Substitutions in an antibody Fv against a DUF6898 protein

The target is a DUF6898 domain-containing protein from Devosiaceae: MSSAGQGREVLFEFRQAGPQIRVAAIDVETGIEVVAIAPLTASETQMKNLALAKLRRRIEMDTGKGT

The starting Fv, numbered sequentially along each chain, is: VH: QVQLQESGPGLVKPSETLSLTCTVSGGSISNGGFYWGWIRQPPGKGLEWIGSIYASGSTNYNPSLKSRVTISVDTSKNQFSLKMNSMTAADTAVYYCARELIRRGPPDGGPARLLFIYWGQGTLVTVSS VL: QSALTQPPSVSGAPGQRVAISCTGSSANIGDGNKVHWYQQLPRTAPKLLIYGNKMRASGVPDRFSGSQSGTSASLVITGLQPEDEADYFCQSFESSSFRVVFGTGTKVTVL

Folding the sequences together gives this model.
């Protein structure tokens, strides 16, 4: 049974920047924010997942936590 | 996981000073990145932001209350506090402490994201003669 | 400088649509500041419902939606459920005075 990563509270912000969508993901607990770039054709789910993956890596780096 | 808890007297006499403390657990005020705020709600009415404080001691106050409000922080106790002078019956309210998420997007992303996700349970303060 | 104005109450039967307006000014919503919405169940602290005009907080059903235009914002609840009976507050920001501004609040009653 995995003890990893139950959903953290994450806020998202989507903003079109020319031919691309800027997707910000903000971890509410730590305040860490990342930005991912997605094409206009990406679904909202795809955009969120891309930003979440980046956010998880950044939180692990900044906190020094493995698991 | 961050939790906030208000403490202080539930009854204040008119003209006296209200003193409330918010104790933070599950996170640290000194880590930065957040404002720590006080919001009140008169019974059956809306919410009014009182003010906020950053770990450095920097404050922002509601202009309508600024003349009688002081917010302070004690990072060694992981607490922040509200003092409000010259209380009247109109100041009877539930008082909440809350953590503000501070997110300032890129320069073209617009104003700060000043919103409240972690709230204390609230404490009723009655001003009665 | 001023609170955001909301209707004091709205009501609807289960399954119906209700809308809550949030009227601001050029100093807040009209200055491009984002609008957030909070749901407050009886005897509890407010809980974030919608942020950044239209984004749903975690766990919020998609029957809740938000929008903003000009100096105003709107929260819409479709498919109204009994558990939606609560107070709802909008919130924005006034950059010139660094002031957090809340709405006057709307009670939603489910008939």
């Amino acid at each position: 049974m995995s003890s990893a990563g139950q959903g953290r509270e994450v806020l998202f912000e989507f903003r079109q920047a020319g031919p691309q969508i800027r997707v910000a993901a903000i971890d509410v607990e730590t305040g860490i924010e990342v930005v991912a770039i997605a094409p206009l054709t990406a679904s909202e789910t795809q955009m969120k997942n891309l930003a979440l993956a980046k956010l998880r890596r950044r939180i692990e780096m900044d906190t020094g936590k493995g698991t | 996981q961050v939790q906030l808890q208000e403490s202080g007297p539930g009854l204040v006499k008119p003209s006296e000073t209200l003193s409330l403390t918010c104790t933070v657990s599950g996170g640290s005020i000194s880590n930065g990145g957040f404002y720590w705020g006080w919001i009140r709600q008169p019974p059956g009415k809306g919410l009014e932001w009182i003010g906020s404080i950053y770990a450095s001691g920097s404050t922002n106050y509601n202009p309508s209350l600024k003349s009688r409000v002081t917010i302070s922080v004690d990072t060694s106790k992981n607490q922040f506090s509200l003092k409000m002078n010259s209380m009247t019956a109109a100041d009877t309210a539930v008082y909440y402490c809350a953590r503000e998420l501070i997110r300032r997007g890129p320069p073209d992303g617009g104003p700060a994201r000043l919103l409240f996700i972690y709230w204390g349970q609230g404490t009723l303060v009655t001003v009665s003669s | 400088q001023s609170a955001l104005t909301q209707p004091p109450s709205v009501s609807g039967a289960p399954g119906q649509r209700v809308a809550i307006s949030c009227t601001g000014s050029s100093a807040n919503i009209g200055d491009g500041n984002k609008v957030h919405w909070y749901q407050q169940l009886p005897r509890t602290a407010p809980k974030l419902l919608i942020y950044g005009n239209k984004m749903r907080a975690s766990g919020v059903p998609d029957r809740f939606s938000g929008s903003q235009s000009g100096t105003s914002a709107s929260l819409v609840i479709t498919g109204l459920q009994p558990e939606d009976e609560a107070d709802y507050f909008c919130q924005s920001f006034e950059s010139s005075s660094f002031r957090v501004v809340f709405g006057t609040g709307t009670k939603v009653t489910v008939l």

Every structure and outcome here is a computed prediction about the interface, not a laboratory measurement.

The first mutant combines heavy-chain F34L/L115G with light-chain S58K. In the starting design, which serves as the baseline, F34 lies against target T30 and G31, L115 touches target L11, and S58 makes a backbone hydrogen bond to target E9. The calculation strongly disfavors the mutant and cannot place it reliably on the target. Lost hydrophobic packing is a plausible cause, but no single substitution can be blamed.

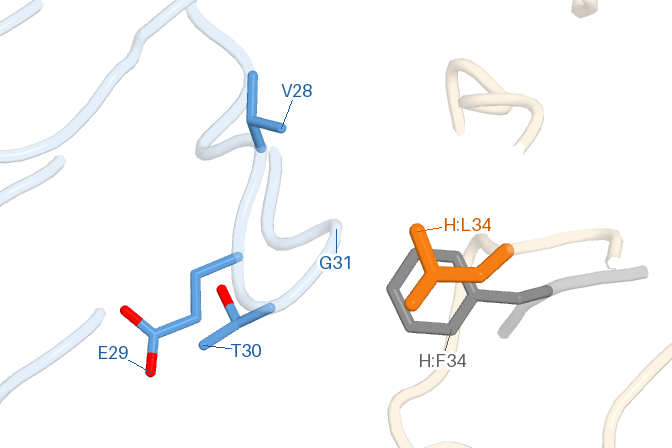
Heavy-chain F34L near target V28 to G31, with the old side chain gray, the new one orange and target residues blue. Dashes in these pictures mark polar contacts in a single prediction; the description keeps to bonds found in a majority of the models.

Next come heavy-chain L115F, at the contact with target L11, and light-chain K34N, which has no consistent partner. This mutant is disfavored. The phenylalanine still reaches target L11 and the asparagine stays unengaged, so the contacts do not explain the decline.

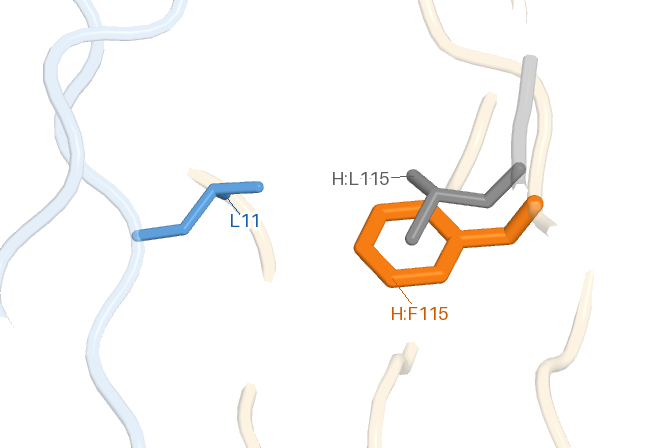
Heavy-chain L115F beside target L11.

Heavy-chain G109Q replaces a glycine that grazes target R15, while light-chain S58T alters the residue bonded to target E9. The calculation is indifferent, and the baseline stays. The glutamine finds no lasting contact, and the threonine rests against target E9 without the backbone bond, suggesting some tolerance there.

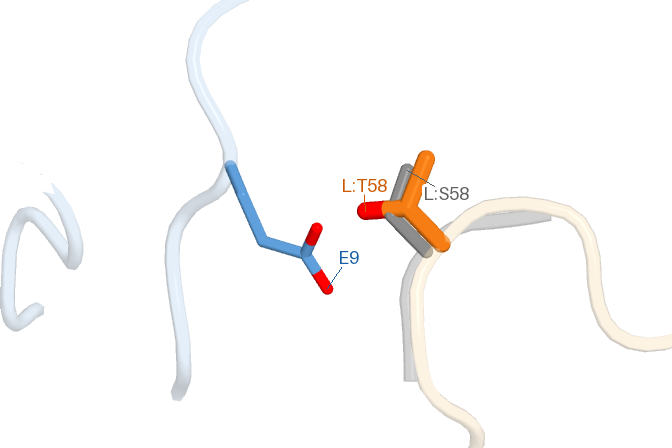
Light-chain S58T beside target E9.

Heavy-chain P106S and light-chain M55E change residues that lie against target R22 and F14, respectively. The pair is disfavored. The serine only brushes target E33. The glutamate keeps the contact with target F14 and forms a salt bridge to target K48, but also sits near target E44. Repulsion between the acids, or the lost proline contact, may outweigh the bridge.

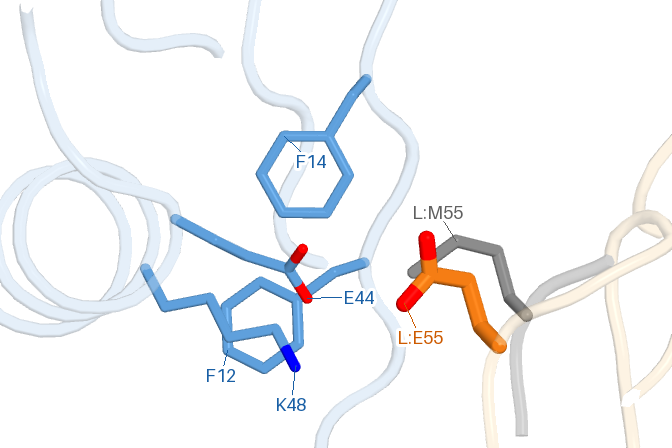
Light-chain M55E among target F12, F14, E44 and K48.

Heavy-chain G109S, at the glancing contact with target R15, is paired with light-chain Y51V. This framework tyrosine covers target L11 and F12 and hydrogen-bonds to the F12 backbone. The mutant is strongly disfavored, and its placement is uncertain. Valine has neither the ring nor the hydroxyl, which makes it the likelier cause.

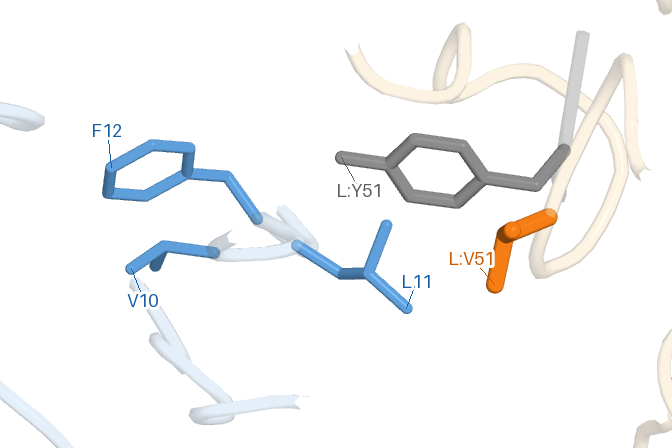
Light-chain Y51V beside target V10, L11 and F12.

Heavy-chain F34H/G110P/L115A changes the ring on target T30 and G31, an unengaged glycine, and the leucine on target L11. The calculation disfavors it by a wide margin and yields no dependable complex. Weaker nonpolar packing could be responsible, as could a proline restricting the shape of CDR-H3.

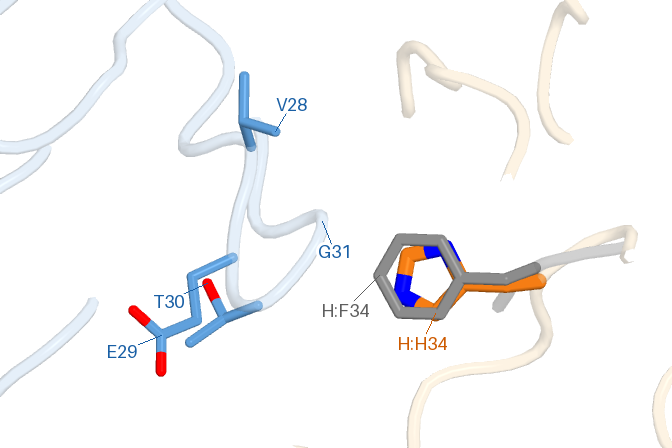
Heavy-chain F34H, overlaid on the baseline pose, near target V28 to G31.

Heavy-chain G26R/F34T comes with light-chain Y51L. G26 skims target E29, F34 covers target T30 and G31, and Y51 engages target L11 and F12. This mutant is strongly disfavored, with no trustworthy arrangement on the target. Removing both aromatic rings probably costs too much packing.

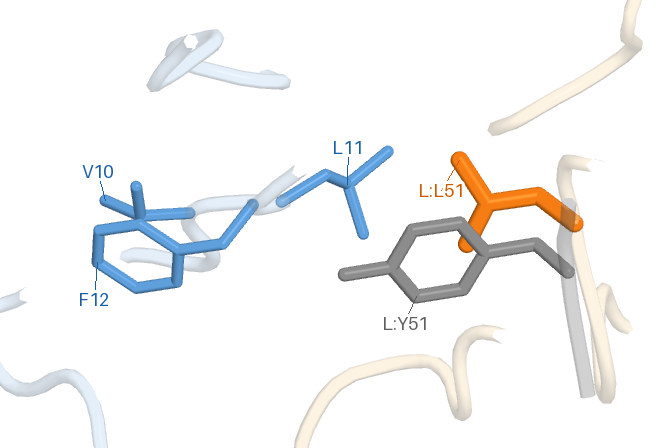
Light-chain Y51L beside target V10, L11 and F12.

Heavy-chain P111G and light-chain N33T alter loop residues with no regular target contact. The mutant is neither favored nor disfavored, and is not kept. The glycine just reaches target E13 and the threonine remains unengaged, consistent with peripheral positions.

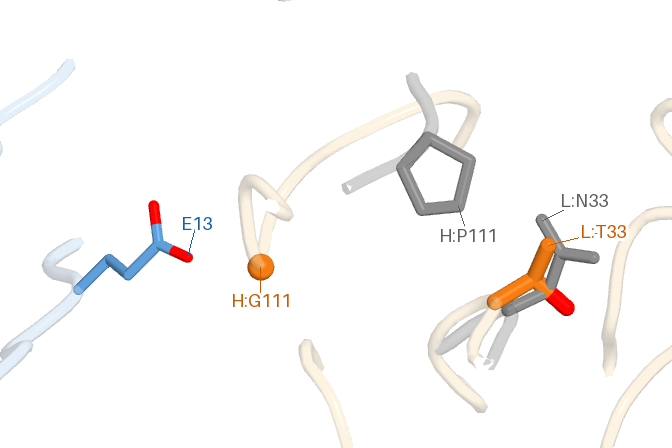
Heavy-chain P111G and light-chain N33T with target E13, the baseline overlaid on the mutant's pose.

In heavy-chain Y54D/I117Y, the CDR-H2 residue Y54 has no steady partner, while I117 in CDR-H3 touches target L11 and V28. The calculation favors this mutant, and it becomes the baseline. Y117 gives up target L11 but keeps V28, and now lies against and hydrogen-bonds to target E9. Tyrosine plausibly suits this mixed patch by offering a ring to the valine and a hydroxyl to the acid. Heavy-chain D54 stays unengaged, though its contribution cannot be separated.

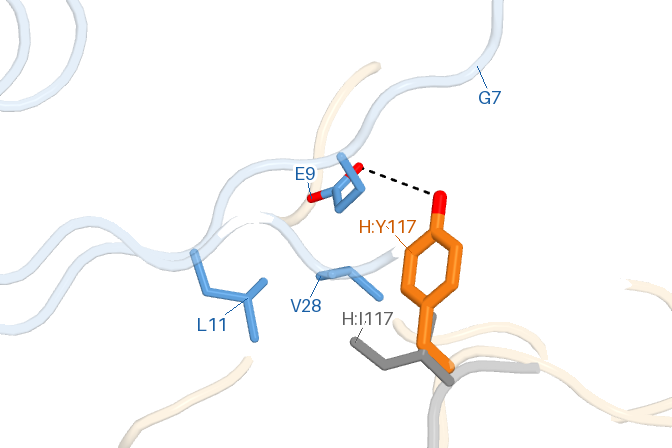
Heavy-chain I117Y among target G7, E9, L11 and V28.

Heavy-chain P111G is now tried with light-chain N33S. In this baseline the proline rests on target E13, and N33 has no consistent contact. The calculation shows no real preference, so the baseline holds. The glycine makes a backbone hydrogen bond to target E13, perhaps an even trade for the packing, and the serine finds no partner.

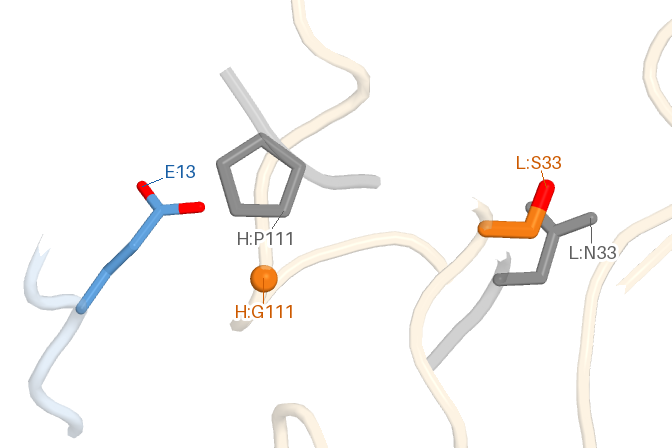
Heavy-chain P111G and light-chain N33S with target E13.

Heavy-chain R103W/P111G/L114S falls entirely within CDR-H3. Of the old residues, only P111 has a steady contact, with target E13. The mutant is favored and is carried forward as the baseline. W103 spreads over target L11, I26 and E33, while G111 and S114 make no lasting contact. Nearby, heavy-chain R104 and G105 gain backbone hydrogen bonds to target E33, and heavy-chain L101 reaches target V28. The broad indole probably covers exposed hydrophobic strand residues and helps seat the loop, although the other substitutions may help it adopt that shape.

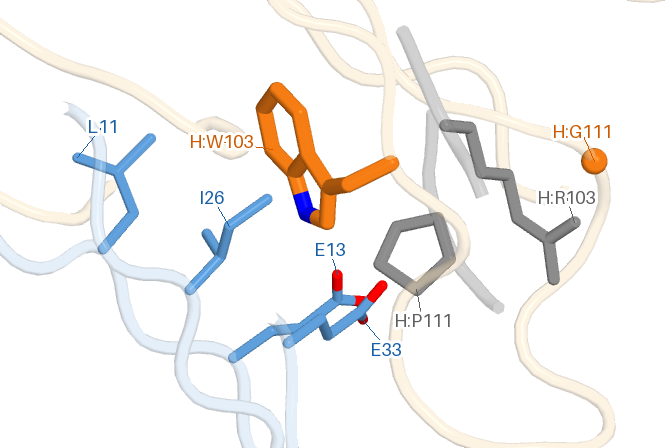
Heavy-chain R103W/P111G with target L11, E13, I26 and E33.

Heavy-chain F34Y/P106S/Y117R changes the ring on target T30 and G31, the proline now on target E13, R15 and A24, and the tyrosine spanning target E9 and V28. The calculation strongly disfavors it. Y34 hydrogen-bonds to the target backbone from V28 to T30, S106 shifts to target R22, and R117 forms a salt bridge to target E9 but leaves V28. Heavy-chain L101 also leaves target V28, and the bonds from heavy-chain R99 to target E29 and from light-chain S58 to target E9 disappear. The new polar contacts apparently fail to repay those displaced.

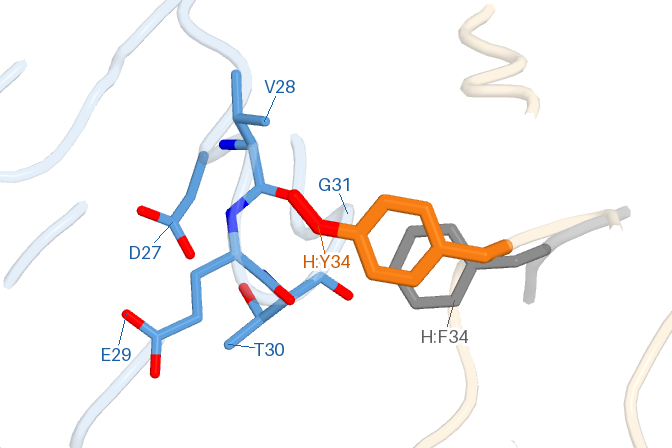
Heavy-chain F34Y beside target D27 to G31.

Heavy-chain F34Y/W103K is combined with light-chain S58K. F34 sits on target T30 and G31, W103 covers target L11, I26 and E33, and S58 bonds to target E9. This mutant is heavily disfavored. Y34 again bonds to the target backbone, and K58 keeps the E9 bond while reaching target Q6 and G7. K103, however, touches only target E33, and heavy-chain P106 and P107 lose part of their packing. Loss of the tryptophan's hydrophobic cover is a reasonable explanation, though F34Y may share the blame.

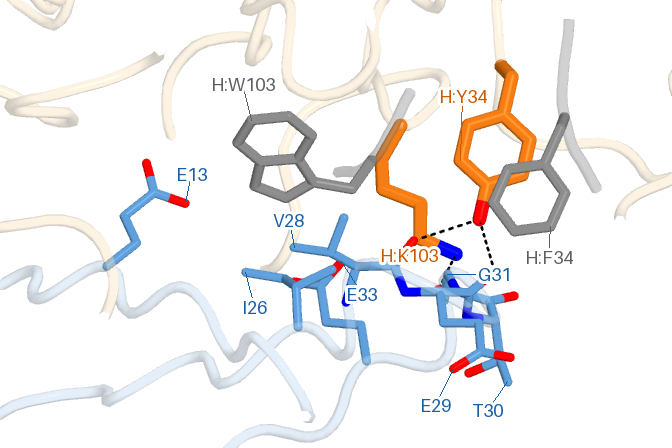
Heavy-chain F34Y/W103K with target E13, I26, V28 to G31 and E33.

Heavy-chain G105S/P107T comes with light-chain A57K. G105 has a backbone bond to target E33, P107 lies on target R22 and V35, and A57 grazes target E9. The calculation disfavors the combination. S105 and T107 both hydrogen-bond to target E13, with T107 also touching target R15, while K57 stays marginal. Heavy-chain positions 104 and 105 lose their bonds to target E33, suggesting that the new hydroxyls draw the loop into a less suitable position.

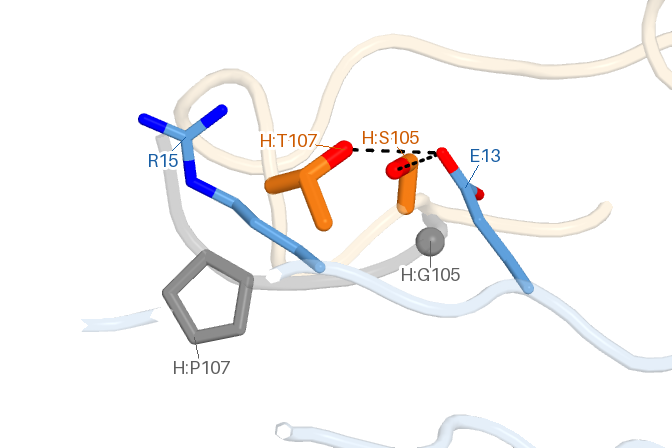
Heavy-chain G105S/P107T with target E13 and R15, the baseline overlaid on the mutant's pose.

Heavy-chain F34L/R104Y and light-chain Y51I replace, in order, the ring on target T30 and G31, a residue with a backbone bond to target E33, and the ring on target L11 and F12. The mutant is strongly disfavored and cannot be positioned with confidence. As before, branched aliphatic side chains seem poor replacements for the rings.

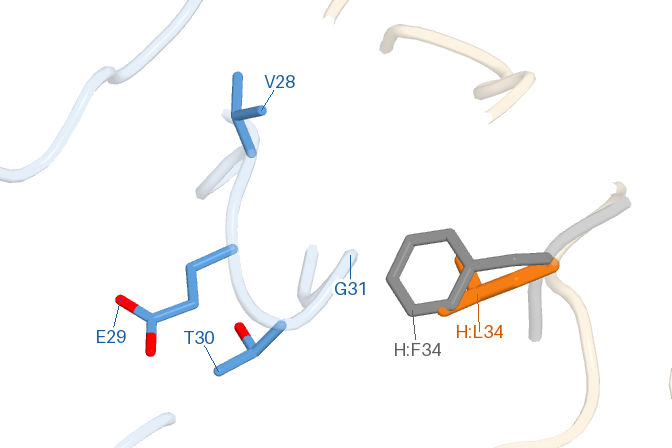
Heavy-chain F34L, overlaid on the baseline pose, near target V28 to G31.

In heavy-chain R99N/P107Q/D108W, the old arginine bonds to the backbone of target V28 and E29, the proline touches target R22 and V35, and the aspartate has a backbone bond to target R15. The calculation disfavors this mutant sharply. W108 keeps that bond and covers target F14, R15, R22 and A24, and Q107 bonds to target R22. Yet the shorter N99 hardly reaches target V28, heavy-chain L101 leaves target I26, and the loop's backbone bonds to target E33 vanish. Extra surface at the loop tip probably cannot replace these anchors.

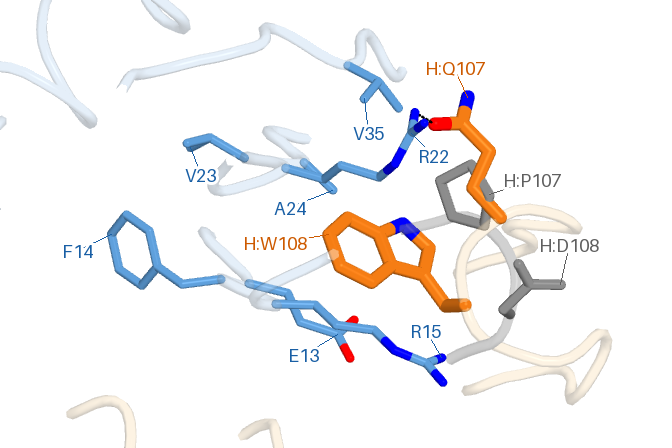
Heavy-chain P107Q/D108W with target E13 to R15, R22 to A24 and V35.

The best design carries heavy-chain Y54D/R103W/P111G/L114S/I117Y. It is strongly favored over the start, and its interface is predicted with confidence. Its sequence is: VH: QVQLQESGPGLVKPSETLSLTCTVSGGSISNGGFYWGWIRQPPGKGLEWIGSIDASGSTNYNPSLKSRVTISVDTSKNQFSLKMNSMTAADTAVYYCARELIWRGPPDGGGARSLFYYWGQGTLVTVSS VL: QSALTQPPSVSGAPGQRVAISCTGSSANIGDGNKVHWYQQLPRTAPKLLIYGNKMRASGVPDRFSGSQSGTSASLVITGLQPEDEADYFCQSFESSSFRVVFGTGTKVTVL

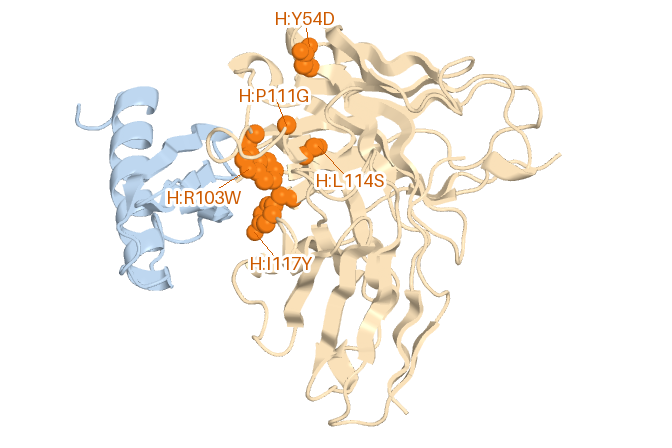
The whole final complex, with the target pale blue, the binder pale orange and side chains that differ from the start as orange spheres.

The predictions favor a binder that covers target L11, F12, I26 and V28 with aromatic and other hydrophobic side chains: heavy-chain W103 and Y117 and light-chain Y51, supported by heavy-chain L101, L115 and Y118. Heavy-chain F34 on target T30 and G31, and light-chain M55 on target F14, extend that cover. Around it, the favored design has the long heavy-chain R99 reaching the target backbone, heavy-chain Y117 bonding to target E9, and heavy-chain R113 and light-chain K34 pairing with acidic target E13. Its CDR-H3 keeps G105, P106 and P107, with backbone bonds to target E33.

The predictions argue against smaller or nonaromatic residues at heavy-chain 34 and light-chain 51, shrinking heavy-chain 99 or 115, charges at heavy-chain 103 or 117 or light-chain 55, and polar replacements for heavy-chain P106 and P107. Even tyrosine at heavy-chain 34 appears only in disfavored mutants. Because every mutant combines substitutions, each of these preferences is an inference. Overall, the calculation favors new contacts that leave the main anchors in place.